# Side-chain requirements of a minibinder against 3,4-dihydroxy-2-butanone 4-phosphate synthase

The target is an archaeal 3,4-dihydroxy-2-butanone 4-phosphate synthase.

Target sequence: MASQVEAAIEAFTKGNPVMIFDSSFREQETDLLWPASAATPSIMRRLRKDCGGLLFLAIGNEVGELFGLPWLQDIHSHPNLVEENPILSELITDDLKYDSKSAFTLSLNHRDTFTGITDKDRALTTRRFGELTNELFSNGSNHLEAHKALGKEFRTPGHIPLCRESPGGLKSRQGHTELAVAMARLAGLPPCTIGAEMLQPEGDGALSVEDAKKYAIKNGIPMLTGEDILSVFGII

Starting binder sequence: SYDYLAKYFLEAFKENPKALEFFKRRAAKGLQPQYYEILEKAYKIADPDSPLAKRLKEILKEVKKSPNFQALMKKLQ

Folding the sequences together gives this model.
Amino acid sequence: MASQVEAAIEAFTKGNPVMIFDSSFREQETDLLWPASAATPSIMRRLRKDCGGLLFLAIGNEVGELFGLPWLQDIHSHPNLVEENPILSELITDDLKYDSKSAFTLSLNHRDTFTGITDKDRALTTRRFGELTNELFSNGSNHLEAHKALGKEFRTPGHIPLCRESPGGLKSRQGHTELAVAMARLAGLPPCTIGAEMLQPEGDGALSVEDAKKYAIKNGIPMLTGEDILSVFGII
Amino acid sequence: SYDYLAKYFLEAFKENPKALEFFKRRAAKGLQPQYYEILEKAYKIADPDSPLAKRLKEILKEVKKSPNFQALMKKLQ
Repeated sequence: MASQVEAAIEAFTKGNPVMIFDSSFREQETDLLWPASAATPSIMRRLRKDCGGLLFLAIGNEVGELFGLPWLQDIHSHPNLVEENPILSELITDDLKYDSKSAFTLSLNHRDTFTGITDKDRALTTRRFGELTNELFSNGSNHLEAHKALGKEFRTPGHIPLCRESPGGLKSRQGHTELAVAMARLAGLPPCTIGAEMLQPEGDGALSVEDAKKYAIKNGIPMLTGEDILSVFGII
Repeated sequence: SYDYLAKYFLEAFKENPKALEFFKRRAAKGLQPQYYEILEKAYKIADPDSPLAKRLKEILKEVKKSPNFQALMKKLQ
């Protein structure tokens, strides 16, 4: 377990992938993950071919604060919007099995994308989001500068859904978003991580943890559990 | 630049001594340069009167004596 954590940090630091199985007590899904700034068209192709799950860009809560990226659930529950769009009150998310709140925030496209959906376009959006985040943090930019910079390069809605870490981080939620950004932080990277859930290529369900382990060994990819990450932070 | 990570991990170190020990061990093993730099930057922004600041100073001194850390720093020169 400690050796897999060390191997995963070494891989992620170099822009190489890791796999994280969230928990036998949660969704029991494995993500294949890269640092956002490492994104290439071939990485996007691999995510859609080998995973098949939702492509998501996990961002740290501090990234969401820097850019002012609200959770979609907060937008959809705003009283003025519910009054004008009564359907929003009927679709209120109040029955999640593992979490109190959805992680989804705004979706983005880079303004230089063509359609936004191709491997080329999604790689551009993902990579530039990670790079811009690093540039702004490195420069000590305030949130007004960050808002302008993001708006200059990106638009919403887009084809890269973003998932924002809960404000309490791993202490309040141990989901795919929190684990993904924790991995980036351990690797000394901006907390922006691209990935997708791994699904069965020949079935209708999630890839089993056993088959995920086989994939990891075959491809030389370090594989962790959510518990491995929680243990590093002393949460368990 | 690791300034934003130092802010994040300073809070983690306050709440989770295991995280601090993890960073100490990795820095001392000379694995990646970010572990020492994050510890150093966290020390610079920590409350200087806090027990954590005292512990960080001790850790930084101990890591600097490590042969593996010294070898890493020579390679990065």

Nothing here is measured; every structure and every effect on binding is a model's prediction.

## 1. R26H

The starting binder is the first template, and R26H replaces its helix 2 arginine, which rests against target I9. The predicted outcome is a gain in binding, and this design becomes the template. H26 lies against target E6, as do binder K29 and L31, so the shorter side chain may let this region settle around the glutamate.

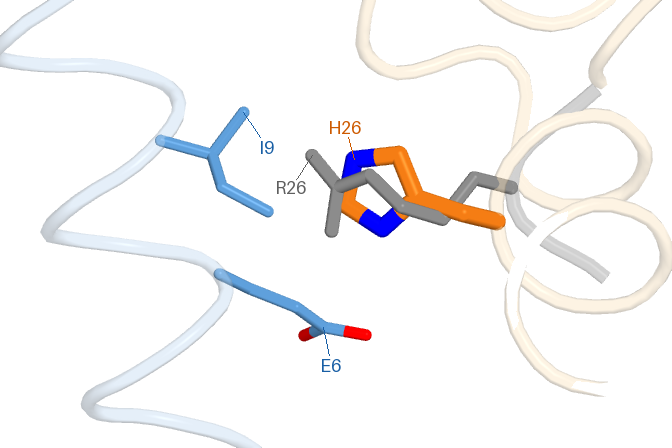
R26H beside target E6 and I9, with the old side chain gray, the new one orange and target residues blue. Each close-up shows one of several predicted models, with close polar atoms joined by dashes; the text goes by what most predictions agree on, which may be fewer bonds.

## 2. K18Y

K18Y alters a helix 2 lysine that contacts target G234. On assessment, the design is predicted to fall far short of the template. It finds no reliable bound position, perhaps because a rigid ring cannot follow the target loop as flexible lysine can.

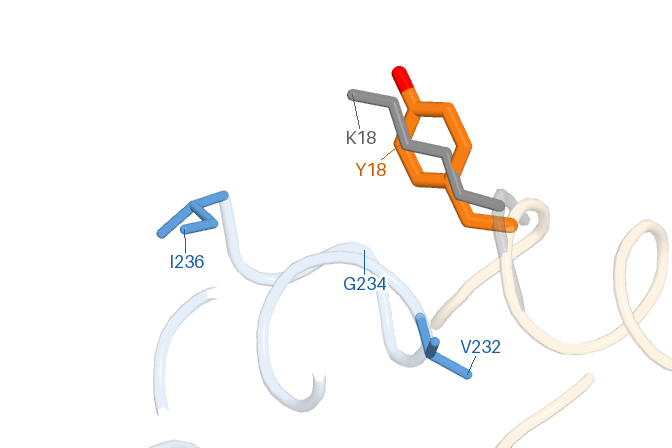
K18Y with target V232, G234 and I236.

## 3. F9D

Binder F9, in helix 1, sits against target R185 and F233. When F9D is introduced, predicted affinity falls steeply, and the binder cannot be placed with confidence. Although aspartate could in principle pair with arginine, losing the ring and burying a charge probably cost more.

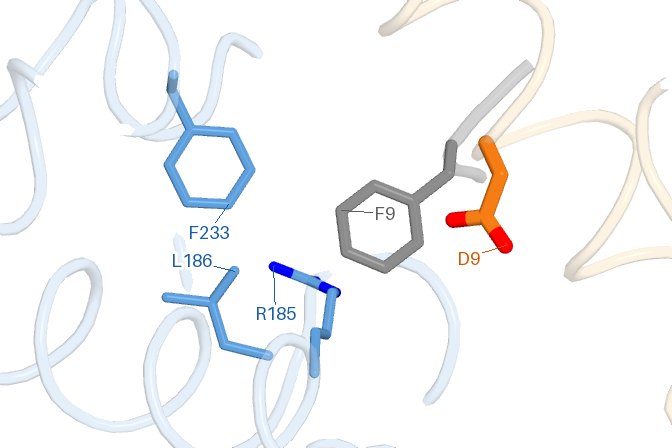
F9D laid onto the template's pose, with target R185, L186 and F233.

## 4. N16T and F22I

N16T changes a loop residue that touches target F233 and hydrogen-bonds to its backbone, while F22I changes a helix 2 ring spanning target V5, I9 and V232. The computed outcome is a large loss of binding. T16 meets target F233 and G234 without the hydrogen bond, and I22 reaches only V232. Elsewhere, helix 1 gains contacts while binder Y2, K18 and A19 lose theirs, suggesting a shift that either mutation could cause.

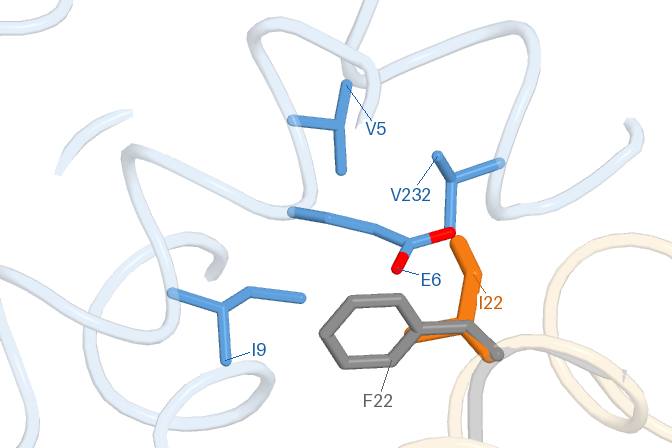
F22I with target V5, E6, I9 and V232, the template laid onto the new pose.

## 5. Y2N and K29H

Y2N replaces an N-terminal tyrosine lying on target G188, and K29H a helix 2 lysine salt-bridged to target E6. The design is expected to underperform the template by a wide margin. N2 only grazes G188, H29 has no lasting partner, and binder S1 leaves target S138. Lost packing and lost charge pairing may both contribute.

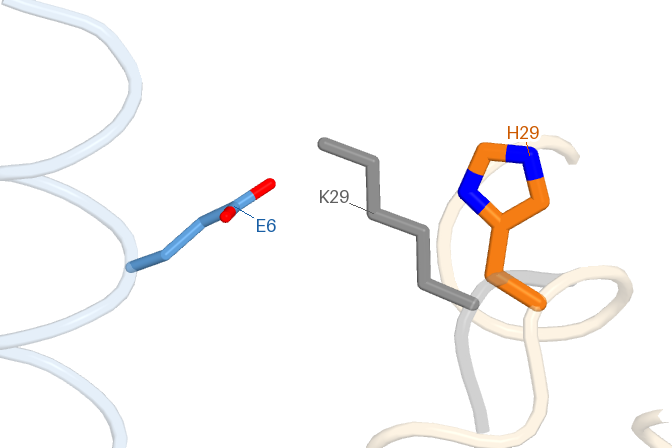
K29H with target E6.

## 6. E15L

In the template, helix 1 residue E15 only brushes target K171. With E15L in place, modelled affinity drops sharply, and no dependable complex emerges. So slight a contact hardly explains the loss, although an acid near K171 may supply longer-range attraction.

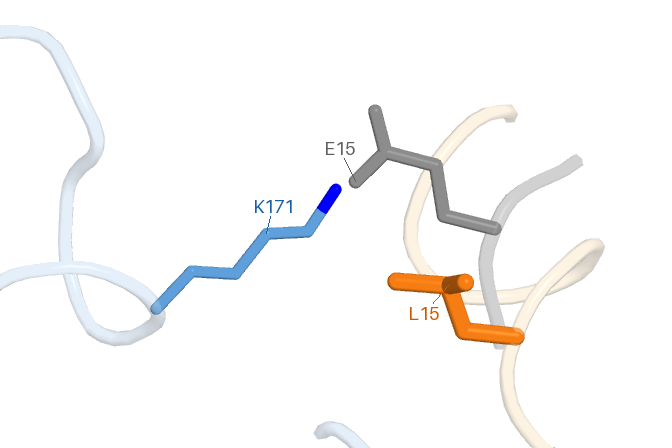
E15L with target K171.

## 7. Y4A and Y8F

Y4A and Y8F both affect helix 1, where Y4 covers target F137 and P190, and Y8 lies along target R185 and hydrogen-bonds to it. The predicted result is a severe loss of binding, with the bound arrangement left uncertain. Removing a ring at one site and a hydroxyl at the other plausibly loosens the helix's hold, but the effects cannot be separated.

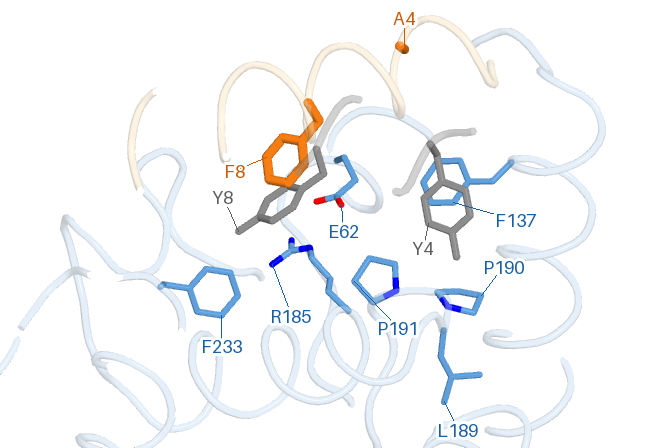
Y4A and Y8F laid onto the template's pose, with target residues including F137, R185 and P190.

## 8. A19W

A19W enlarges a helix 2 alanine that touches target F233. In the prediction, this design performs far below the template and has no well-defined binding mode. The indole is probably too bulky for the space between the helix and the target.

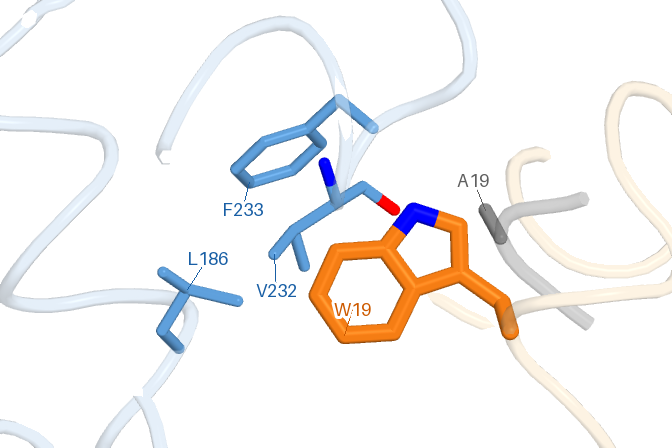
A19W with target L186, V232 and F233.

## 9. Y2Q and E15D

Binder Y2 rests on target G188, and binder E15 is in marginal contact with target K171. When Y2Q and E15D are introduced, predicted affinity falls greatly. D15 forms a salt bridge with K171, whereas Q2 merely skims target F137. The missing tyrosine ring is a plausible cause, though the shorter acid may carry its own cost.

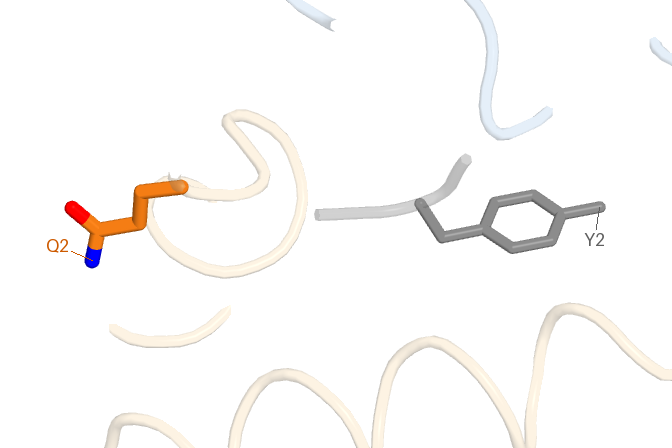
Y2Q, the template laid onto the new pose, with no target residue near enough to draw.

## 10. A19L and I45R

A19L changes the alanine beside target F233, and I45R a helix 3 residue with no stable target contact. The expected outcome is a gain in binding, and both mutations join R26H in the template. L19 reaches target V232 as well as F233, while R45 remains unengaged. Leucine probably fills hydrophobic space that cannot hold tryptophan, although an indirect contribution from R45 is possible.

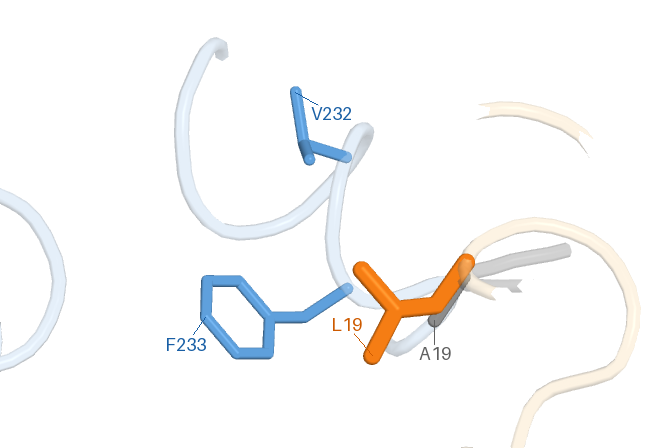
A19L with target V232 and F233.

## 11. L19F and F22V

L19F and F22V move the aromatic ring along helix 2, where L19 contacts target V232 and F233, and F22 covers target V5, I9 and V232. The design is computed to be far weaker than the template and lacks a credible docked position. Phenylalanine may crowd position 19, while valine may underfill position 22.

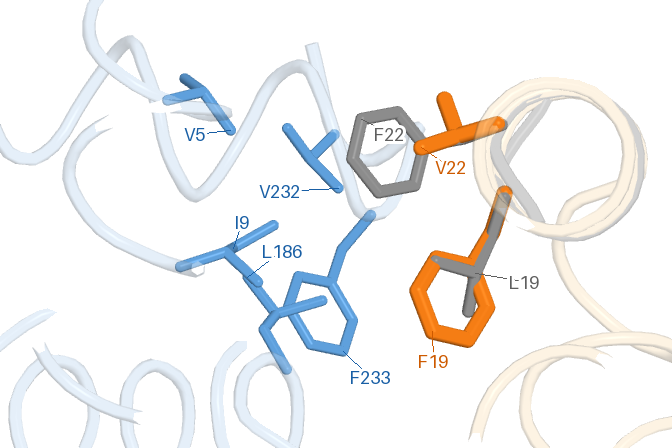
L19F and F22V laid onto the template's pose, with target V5, I9, L186, V232 and F233.

## 12. F9Y and L19Y

Binder F9 and L19 share target F233, and also touch target R185 and V232, respectively. With F9Y and L19Y, predicted affinity declines steeply, and the binder's placement is unresolved. Two hydroxyls and an extra ring may be too polar or too bulky for this patch, but neither mutation is tested alone.

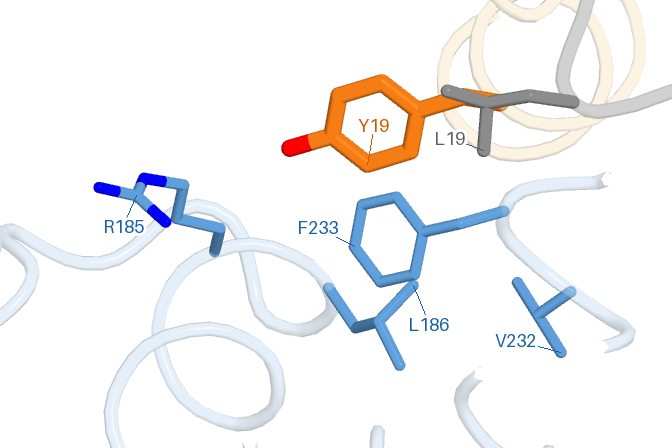
L19Y with target R185, L186, V232 and F233.

## 13. L5I and Q34F

L5I alters a helix 1 leucine against target R185 and G188, and Q34F a helix 3 glutamine hydrogen-bonded to the backbone of target A187. The modelled outcome is a large loss of binding. I5 touches target G188 and L189, and F34 lies on G188. Binder H26 gains a hydrogen bond to target E6, but binder S1 and F9 lose target S138 and F233, respectively. The lost backbone bond or isoleucine's different branching could be responsible.

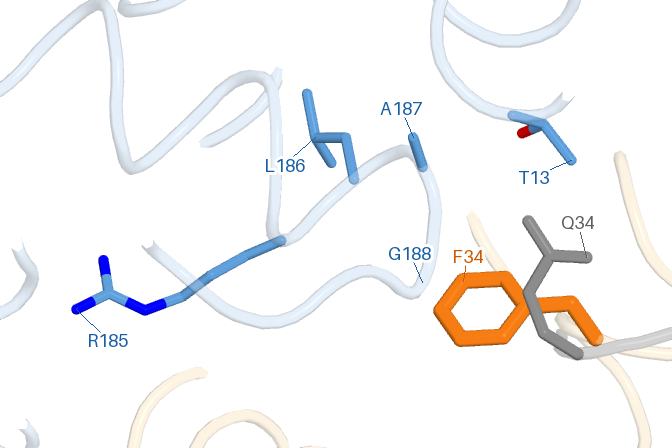
Q34F with target T13, R185, L186, A187 and G188.

## 14. Y2A

Y2A, on its own, removes the ring that lies on target G188. The design is predicted to underperform the template. A2 makes no persistent contact, and binder S1 parts from target S138. The tyrosine thus appears to hold the N-terminus down, consistent with the designs containing Y2N and Y2Q.

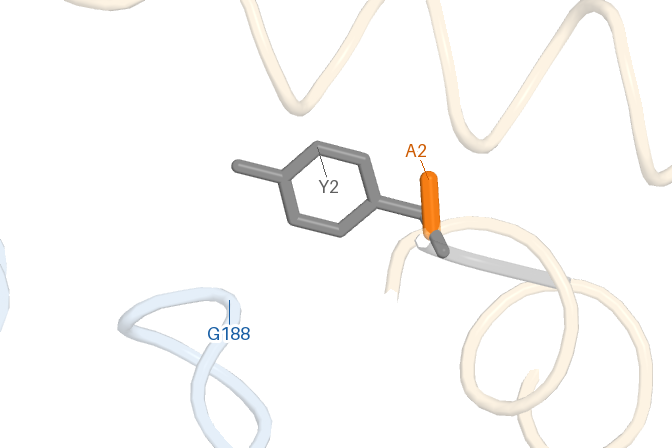
Y2A with target G188.

## 15. Y4L and K29H

Binder Y4 contacts target F137 and P190, and binder K29 pairs with target E6. When Y4L and K29H are introduced, expected affinity falls. L4 keeps F137 but misses P190, and H29 again finds no steady partner. Leucine's smaller surface and histidine's shorter, mostly neutral side chain could each account for the decline.

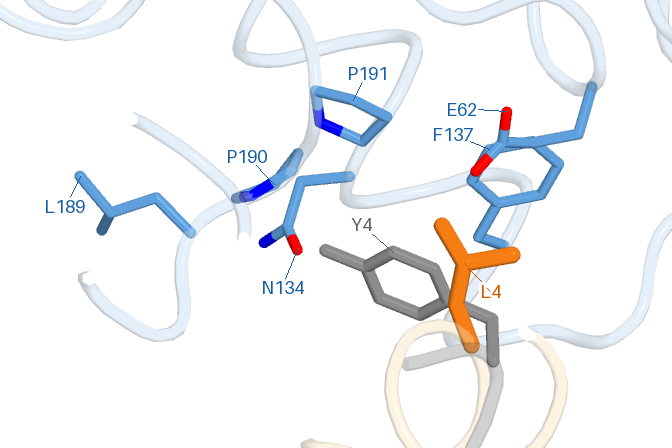
Y4L with target E62, N134, F137, L189, P190 and P191.

## 16. N16M and Q32F

N16M and Q32F alter two binder loops: N16 touches target F233, and Q32 lies just within reach of target I9, E10 and T13. The predicted outcome is a gain in binding, and both mutations are kept. M16 spans target K171, F233 and I235, while F32 rests on target E6, I9 and E10. Binder H26 gains a hydrogen bond to E6, although binder F9 and Y35 lose target F233 and I9, respectively. Added nonpolar contact probably outweighs these losses, but each mutation's share is unknown.

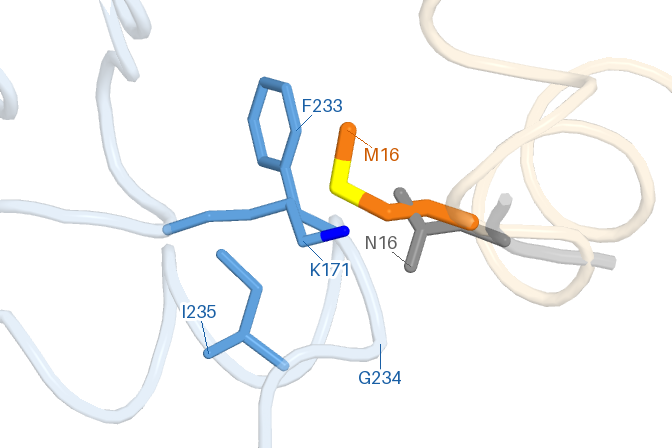
N16M with target K171, F233, G234 and I235.

## The resulting binder and the target's preferences

Design 16 is the best overall. It carries N16M, A19L, R26H, Q32F and I45R, and is predicted to bind far better than the starting binder, with a confidently modelled interface.

Final binder sequence: SYDYLAKYFLEAFKEMPKLLEFFKRHAAKGLFPQYYEILEKAYKRADPDSPLAKRLKEILKEVKKSPNFQALMKKLQ

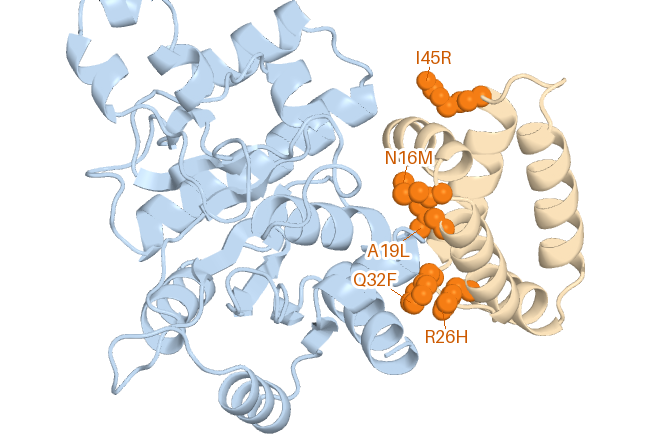
The final complex, with the target pale blue, the binder pale orange and side chains that differ from the start as orange spheres.

The predictions favor a binder that covers the target's hydrophobic patch with closely fitted side chains: leucine at position 19 against V232 and F233, and phenylalanine at 22 across V5, I9 and V232. Methionine at 16 and phenylalanine at 32, supported only as a pair, extend this coverage. Aromatic residues at binder positions 2, 4, 8 and 9, with leucine at 5, engage target F137, R185, G188 and P190.

Among polar residues, the favored binder has histidine at 26 and lysine at 29 facing target E6, glutamate at 15 near target K171, lysine at 18 beside target G234, and glutamine at 34 bonding to target T13 and the A187 backbone.

The predictions disfavor tyrosine at binder position 18, tryptophan at 19, aspartate at 9, leucine at 15 and loss of the ring at 2. Less certainly, because the evidence comes from paired mutations, they also disfavor other aromatics at 19, smaller residues at 4 and 22, and giving up the polar interactions at 29 and 34.